The target was a DUF3764 domain-containing protein from a Gammaproteobacteria bacterium.

Target sequence: MTKVIVRVEVEDVEHWKRGFVTHAELFLKQAVTLVYWGVGEENKLAACFETTDIDAFMEVMASPDTAEAMADDGIIEESVEVYVADTIFDPNS

Starting antibody Fv, numbered sequentially along each chain: VH: QVQLVQSGAEVKKPGSSVKVSCKASGGTLTGKYMHWVRQAPGQGLEWIGRIDRRKGKANYNQKFKGRATITADKSTSTAYMELSSLRSEDTAVYYCARIAGYFNQALQYWGQGTLVTVSS VL: QIQLTQSPSSLSASVGDRVTITCSASSSSSRFYWYQQKPGKAPKAWIYYVSFLQSGVPSRFSGSGSGTDYTLTISSLQPEDFATYYCQQKGSNSRTFGGGTKVEIK

Predicted complex (target, then binder):
Amino acid sequence: MTKVIVRVEVEDVEHWKRGFVTHAELFLKQAVTLVYWGVGEENKLAACFETTDIDAFMEVMASPDTAEAMADDGIIEESVEVYVADTIFDPNS
Amino acid sequence: QVQLVQSGAEVKKPGSSVKVSCKASGGTLTGKYMHWVRQAPGQGLEWIGRIDRRKGKANYNQKFKGRATITADKSTSTAYMELSSLRSEDTAVYYCARIAGYFNQALQYWGQGTLVTVSS
Amino acid sequence: QIQLTQSPSSLSASVGDRVTITCSASSSSSRFYWYQQKPGKAPKAWIYYVSFLQSGVPSRFSGSGSGTDYTLTISSLQPEDFATYYCQQKGSNSRTFGGGTKVEIK
């Protein structure tokens, strides 16, 4: 189980939301078991993904189909930041 | 597929300027950045700067501030890099480049390179 | 500004050898990339985000590292791996290349 933290900036949050929900087929290929999105100020978004297959996740996310989907959703190209969490610190465990 | 075609080789004198063009074709992504990288003969790669082609805003390596100007023309899908006050150490192959995608931000698409020779 | 120190600057190795190239950054970042360049050609993107191989890159290549120290490893060197390898670190609106490592076959 791997966690992936993603930060992005979008042109328009409401446009992004409408587009995002149309990409279910891409998510099936990513072995994602959980995702949370947070919407911050100034069109900034962050997500935490959980995946059982980090190589499949990254391959799909780096694919031309995903790039087209992200462009359609109005994600600003070089705003994307990705953190792959190799080590998890849980303060409640 | 994304293709980047650059203008031809140039021979320039010290103190002059050069303007290299890069025309993009193929691909479906809009608002994309264009990067400029150079390589002097026998030397390593050096990032010059990039431009947001949608907004026209450019960012530069501090080494080139005041000498490099990066611009874009959306109507022709062409980006330009102009380097002024040329010196012999500016002799290099100049490349334009774009990232692979949103998650893969390695510079994957490269122009063929433009040799700029600065000689007295 | 971020500085990258890549070592060695060149190396000679035999087919089948394990080759390791290192890249040390002046500041910590996981936005780290590797490129392969053959003479007379533009660089090719090779490894992205520290450890993920570009499509078509042979599995004998691997990347690792964290903090300021990163490596590219070739587990069994092949004749087609003759090239110069560059690391790159991405900042918010800038990029820095390492000095390169030329790999020559003995």
């Amino acid at each position: 189980m791997t966690k992936v933290i993603v930060r992005v900036e979008v042109e328009d949050v409401e446009h992004w939301k409408r587009g995002f929900v149309t990409h279910a087929e891409l998510f099936l290929k990513q072995a994602v078991t959980l995702v949370y999105w947070g919407v911050g100020e100034e069109n900034k978004l962050a997500a935490c993904f959980e995946t059982t297959d980090i190589d499949a996740f990254m391959e799909v996310m780096a694919s031309p189909d995903t790039a087209e989907a992200m462009a359609d959703d109005g994600i600003i190209e070089e705003s994307v930041e990705v953190y792959v969490a190799d080590t998890i610190f849980d303060p409640n465990s | 597929q994304v293709q980047l075609v650059q203008s031809g080789a140039e021979v320039k004198k010290p103190g002059s300027s050069v303007k290299v063009s890069c025309k993009a074709s193929g691909g479906t992504l809009t608002g994309k950045y264009m990067h400029w990288v150079r390589q002097a003969p026998g030397q390593g790669l050096e990032w010059i700067g990039r431009i947001d082609r949608r907004k026209g805003k450019a960012n530069y390596n501090q080494k080139f501030k005041g000498r490099a100007t990066i611009t874009a023309d959306k109507s022709t899908s062409t980006a330009y890099m102009e380097l002024s006050s040329l010196r012999s150490e500016d002799t290099a192959v100049y490349y334009c480049a774009r990232i692979a995608g949103y998650f893969n931000q390695a510079l994957q698409y490269w122009g063929q390179g433009t040799l700029v020779t600065v000689s007295s | 500004q971020i500085q990258l120190t890549q070592s060695p600057s060149s190396l000679s190795a035999s087919v089948g050898d394990r080759v390791t190239i290192t890249c040390s950054a002046s500041s910590s970042s996981s936005r780290f990339y590797w490129y392969q360049q053959k003479p007379g050609k533009a660089p090719k993107a090779w490894i992205y985000y520290v450890s993920f191989l570009q499509s078509g890159v042979p599995s004998r290549f691997s990347g690792s590292g964290s903090g300021t120290d990163y490596t590219l490893t070739i587990s069994s060197l092949q004749p087609e791996d003759f090239a110069t390898y560059y690391c790159q670190q991405k900042g918010s609106n800038s990029r820095t290349f390492g000095g390169g490592t030329k790999v020559e076959i003995k």

All structures and binding effects described here came from computation, not from measurement.

In the first trial, heavy Y102F left predicted binding about the same as that of the starting design, which remained the template for further substitutions. In CDR-H3, heavy Tyr102 lay against target Ala67, Met70, Ala71, Ile75, Ile76, Glu77 and Val80, and phenylalanine covered the same surface. Nearby, heavy Lys32 exchanged its packing against target Glu77 for a backbone hydrogen bond. The aromatic ring seemed sufficient for this largely nonpolar patch, with the hydroxyl adding little.

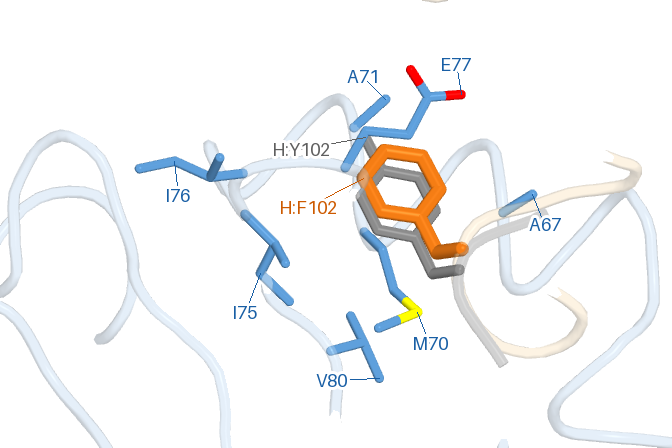
Heavy Y102F is shown with the old side chain in gray, the new one in orange, and target Ala67, Met70, Ala71, Ile75, Ile76, Glu77 and Val80 in blue. Only one of the repeated predictions is pictured each time, with dashes for its possible hydrogen bonds; the description keeps to bonds found in a majority of the models.

The second trial, heavy R54K/Y102F, also made no appreciable difference to predicted binding. Lysine at heavy position 54, in CDR-H2, preserved the salt bridge that arginine had made with target Glu11, as suits an exchange between positive side chains. Heavy Phe102 kept the tyrosine's contacts apart from target Val80. Neither substitution was retained.

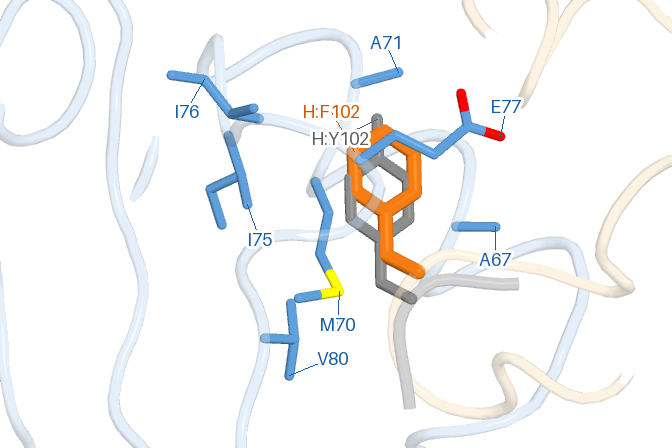
Heavy Y102F from the second trial is shown beside target Ala67, Met70, Ala71, Ile75, Ile76, Glu77 and Val80.

With heavy F103K, the antibody was predicted to bind far more weakly than the template. Heavy Phe103 of CDR-H3 had nestled among target Val6, Met58, Met61, Met70, Val80 and Val82, whereas the lysine variant could not be placed reliably on the target. These valines and methionines offer nothing to compensate a buried charge, so replacing the ring with a charged chain probably removed a hydrophobic anchor.

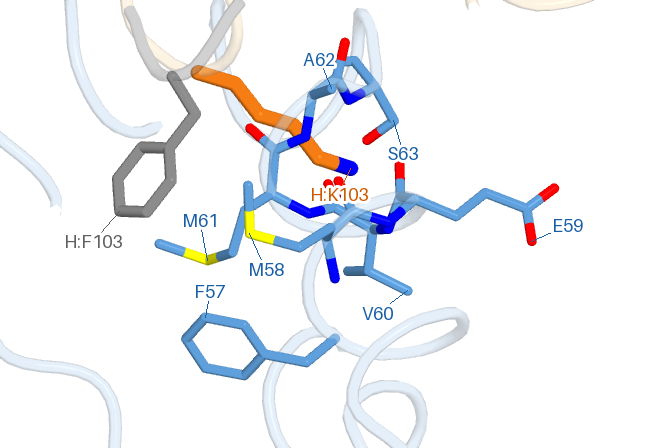
Heavy F103K is laid onto the template's pose, with target residues Phe57 through Ser63 drawn.

Light R95E was predicted to bind more weakly and was set aside. Light Arg95 of CDR-L3 had formed a salt bridge with target Glu78, which also engaged heavy His35 and Arg50. The variant's binding geometry was uncertain, but reversing the charge plausibly turned an attraction into a repulsion.

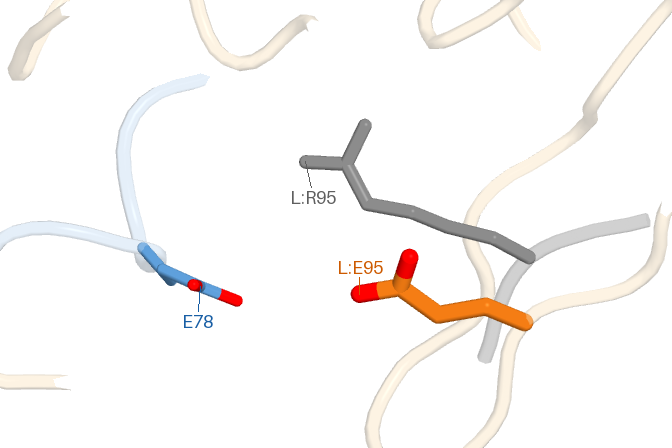
Light R95E is shown with target Glu78.

Predicted binding was essentially unchanged by light F32L, and the template stood. Neither phenylalanine nor leucine at this CDR-L1 position made a consistent contact with the target, which probably accounted for the tolerance.

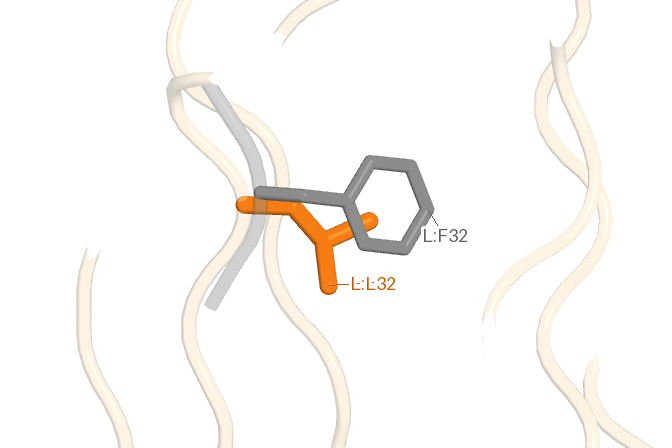
Light F32L is shown with no target residue close enough to be drawn.

The double substitution heavy T28H/F103Y gave a variant predicted to bind more weakly. Heavy Thr28 of CDR-H1 had no lasting contact with the target, while heavy Phe103 occupied the valine and methionine cluster. No dependable model of the new complex emerged. A hydroxyl could be costly in that nonpolar site, in keeping with the lysine result, but neither substitution was tested alone and the loss could not be assigned to one of them.

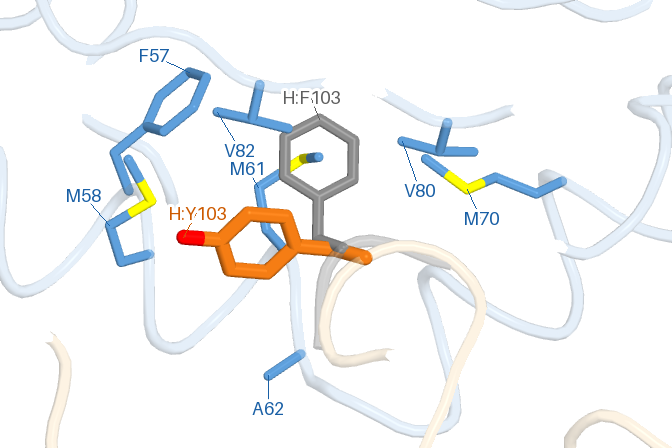
Heavy F103Y is shown among target Phe57, Met58, Met61, Ala62, Met70, Val80 and Val82.

Heavy I99L was predicted to bind more tightly and became the template. Isoleucine at this CDR-H3 position had rested against target Glu77 and Glu78, whereas leucine touched only Glu77. Around it, heavy Arg50 added packing against target Glu78, heavy Lys32 traded packing for a backbone hydrogen bond to target Glu77, and heavy Phe103 lost touch with target Val6 and Val80. Leucine branches farther from the backbone than isoleucine, which may have let the neighboring loops settle better around the two glutamates.

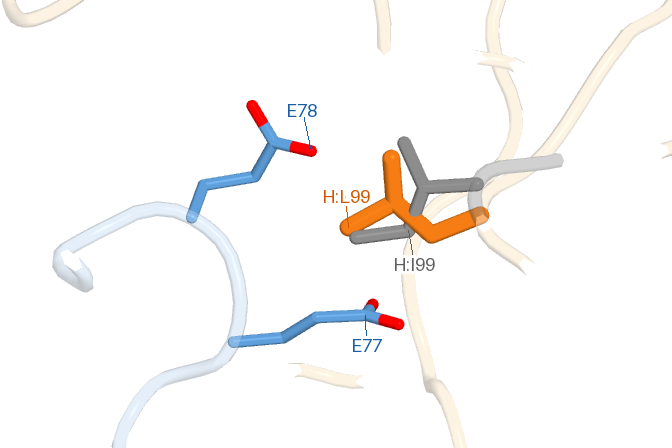
Heavy I99L is shown next to target Glu77 and Glu78.

On that template, heavy K32D/R54K was predicted to bind more tightly still, and both substitutions were carried forward. Heavy Asp32, in CDR-H1, kept the backbone hydrogen bond to target Glu77. Heavy Lys54 only grazed target Glu11, with which the arginine had formed a salt bridge. These contacts did not explain the gain, particularly as positive charge had been removed beside an acidic surface. Neither substitution was tested alone, so the credit belonged to the pair.

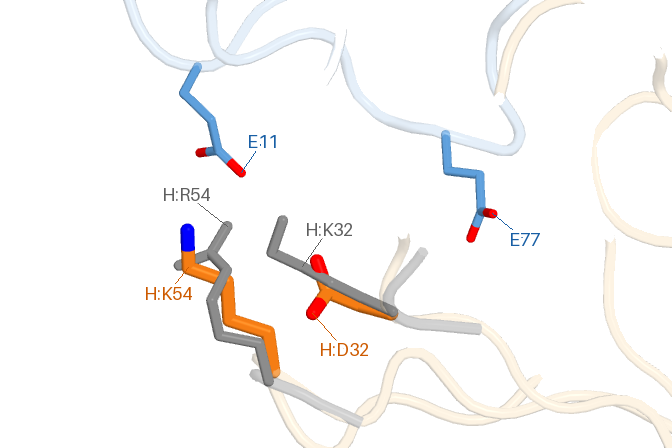
Heavy K32D/R54K is shown with target Glu11 and Glu77.

The ninth trial, heavy G31K/Q105V, yielded a variant predicted to bind more weakly. Heavy position 31 made only marginal contact with target Glu77 as either glycine or lysine. In CDR-H3, heavy Gln105 had hydrogen-bonded to the backbone of target Glu77 and leaned on Val80; valine, whose side chain cannot form that bond, merely brushed target Glu78. Heavy Asp32 also came close to the like charge of target Glu77, and packing shifted at heavy Arg50, Leu99 and Phe103. This trial alone could not apportion the loss.

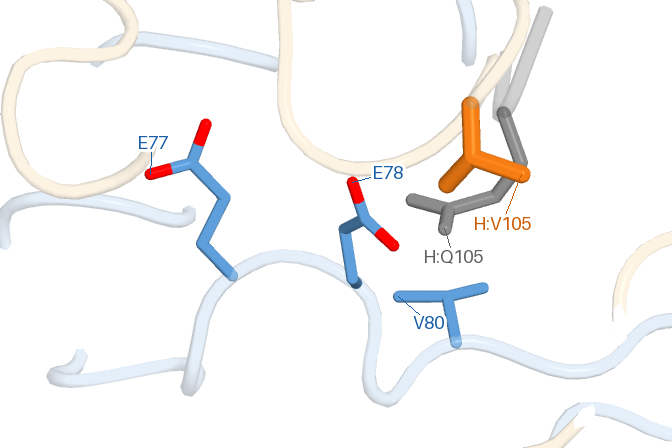
Heavy Q105V is shown near target Glu77, Glu78 and Val80.

By itself, heavy G31K was predicted to bind far more weakly than the template. The contacts offered no explanation, since the faint touch on target Glu77 persisted. Glycine permits backbone conformations that other residues disfavor, and CDR-H1 may have depended on one. The lysine was thus enough to account for the preceding loss, and heavy Q105V, if anything, appeared to have softened it.

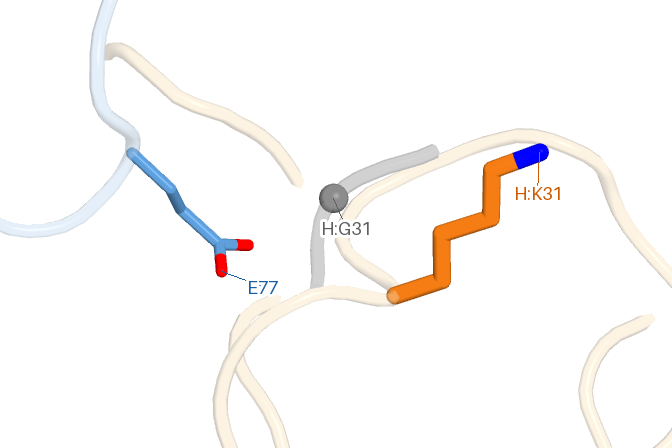
Heavy G31K is shown alongside target Glu77.

Light F52M was also predicted to bind much more weakly. In CDR-L2, light Phe52 had spanned target Ile54 and Met58, on a helix, and Val84, on a strand. Methionine reached only Met58. Hydrophobic character alone was apparently insufficient, and the broad ring seemed better shaped to bridge the two structural elements.

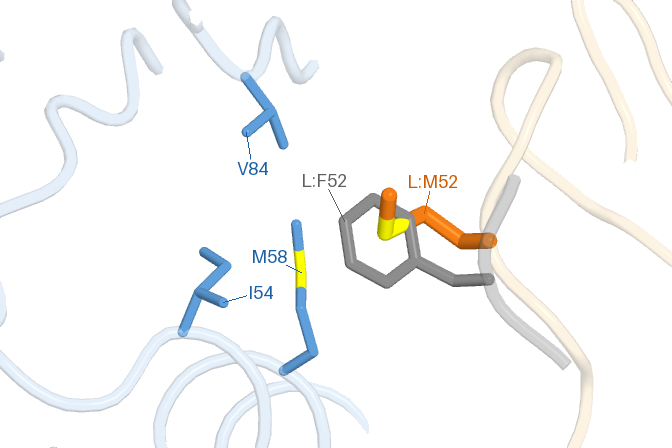
Light F52M is shown with target Ile54, Met58 and Val84.

Heavy T30M was predicted to bind about as tightly as the template and was not kept. Threonine at this CDR-H1 position had skimmed target Ala67, Glu68, Ala71 and Glu77, while the longer methionine settled against Ala67 and Glu68. Any benefit from that packing may have been offset by the cost of ordering a flexible side chain.

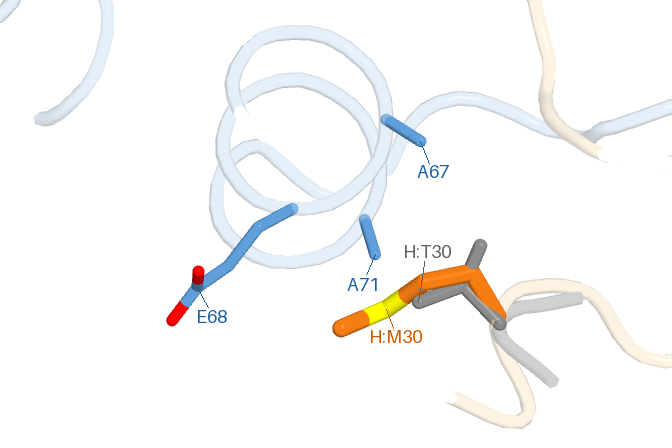
Heavy T30M is shown beside target Ala67, Glu68 and Ala71.

With light R31Q, the antibody was predicted to bind more tightly, and this variant became the template. Light Arg31 of CDR-L1 had both lain against target Glu81 and formed a salt bridge with it. Glutamine kept the packing and replaced the bridge with a hydrogen bond to the backbone of target Val82. Light Ser30 gained a bond to the same backbone, and heavy Tyr33 gained contact with target Ile76. A shorter, neutral amide may have fitted this strand more closely, making up for the lost charge pair.

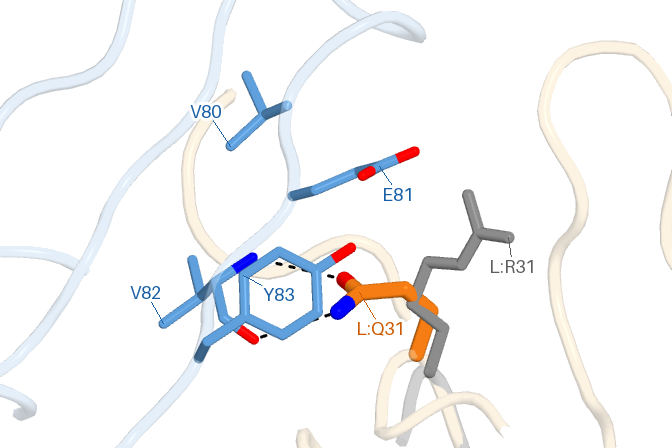
Light R31Q is shown along target Val80, Glu81, Val82 and Tyr83.

Heavy G101V had little effect on predicted binding, so glycine was retained. In CDR-H3, heavy Gly101 had scarcely reached target Ala67 and Glu77. Valine made nonpolar contact with target Ala62 and Ala67, but heavy Tyr102 lost its own contact with Ala67, suggesting that packing had mostly been redistributed.

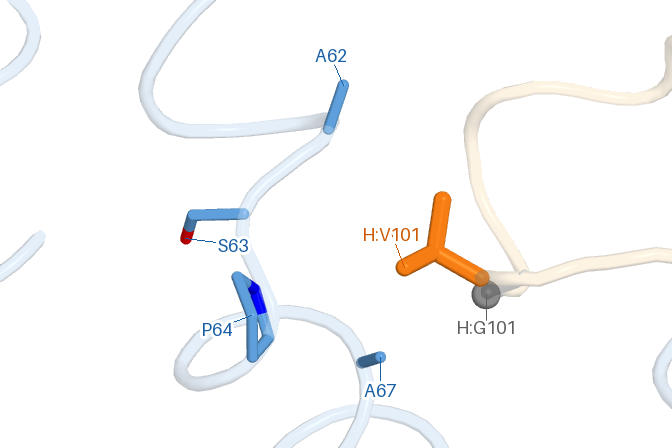
Heavy G101V is shown with target Ala62, Ser63, Pro64 and Ala67.

The light Y49M variant was predicted to bind far more weakly. Both tyrosine and methionine at this CDR-L2 position touched target Val82, and the differences lay elsewhere. Heavy Asp32 and Tyr33 lost their backbone hydrogen bonds to target Glu77, and heavy Tyr33 left target Ile76. Meanwhile, heavy Lys54 gained a salt bridge with target Glu11, and heavy Leu99 and Tyr102 gained packing against target Glu78 and Val80, respectively. The rigid light-chain ring may have helped orient the target for the heavy-chain hydrogen bonds.

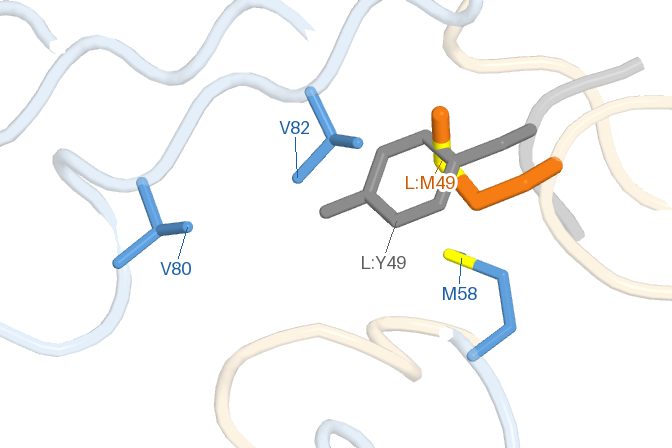
Light Y49M is shown near target Met58, Val80 and Val82.

Heavy L99I, which restored the starting residue, was predicted to bind much more weakly, and leucine stayed. Isoleucine again touched target Glu78 as well as Glu77. Heavy Tyr33 lost its backbone hydrogen bond to target Glu77, heavy Phe103 left target Ala62, and the salt bridge to target Glu11 passed from heavy Lys55 to Lys54. Added packing by heavy His35 and Tyr102 evidently did not compensate. Leucine was therefore favored in both backgrounds, probably through its effect on the surrounding loops.

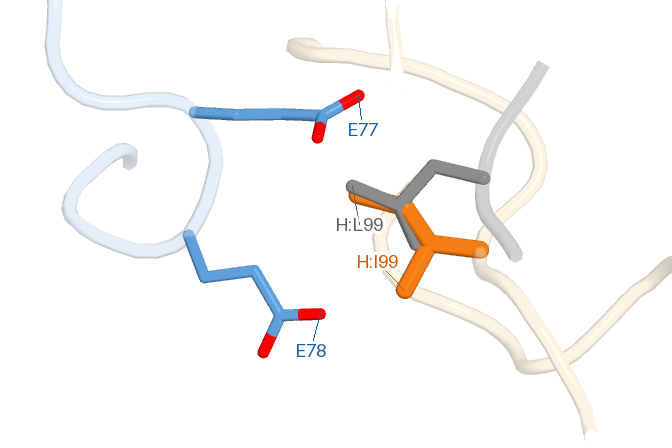
Heavy L99I is shown against target Glu77 and Glu78.

The best design overall carried heavy K32D/R54K/I99L and light R31Q. It was predicted to bind far more tightly than the starting design, and its interface was modelled with confidence.

Final sequence: VH: QVQLVQSGAEVKKPGSSVKVSCKASGGTLTGDYMHWVRQAPGQGLEWIGRIDRKKGKANYNQKFKGRATITADKSTSTAYMELSSLRSEDTAVYYCARLAGYFNQALQYWGQGTLVTVSS VL: QIQLTQSPSSLSASVGDRVTITCSASSSSSQFYWYQQKPGKAPKAWIYYVSFLQSGVPSRFSGSGSGTDYTLTISSLQPEDFATYYCQQKGSNSRTFGGGTKVEIK

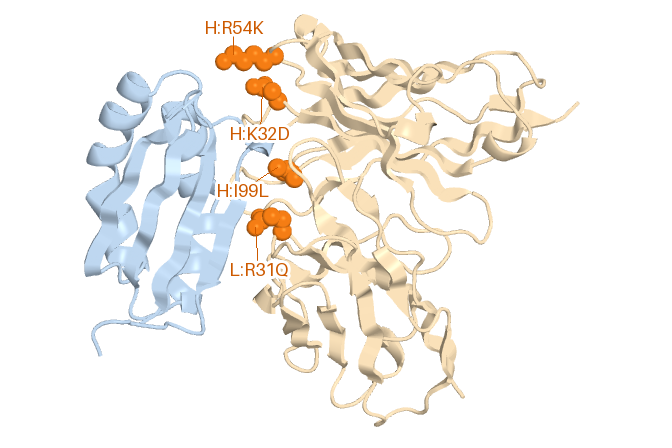
The whole final complex is shown with the target in pale blue, the antibody in pale orange, and the side chains that differ from the start as orange spheres.

Taken together, the predictions favored aromatic rings on the target's nonpolar surface: heavy Phe103 against target Met58, Met61, Ala62 and Val82, light Phe52 across target Ile54, Met58 and Val84, and light Tyr49 on target Val82. Tyrosine and phenylalanine served about equally at heavy position 102.

On the polar surface, the favored design held target Glu78 with heavy His35, heavy Arg50 and light Arg95, and target Glu11 with heavy Lys55. It engaged target Glu77 through backbone hydrogen bonds involving heavy Asp32, Tyr33 and Gln105. The predictions preferred leucine at heavy position 99, heavy Asp32 and Lys54 as a pair, and glutamine at light position 31, bonded to the target strand.

They disfavored lysine at heavy position 103, and possibly a hydroxyl there, as well as glutamate at light position 95, methionine in place of either CDR-L2 ring, and lysine in place of heavy Gly31. Neither extra packing at heavy positions 30 and 101 nor added positive charge tightened predicted binding, despite the target's acidity.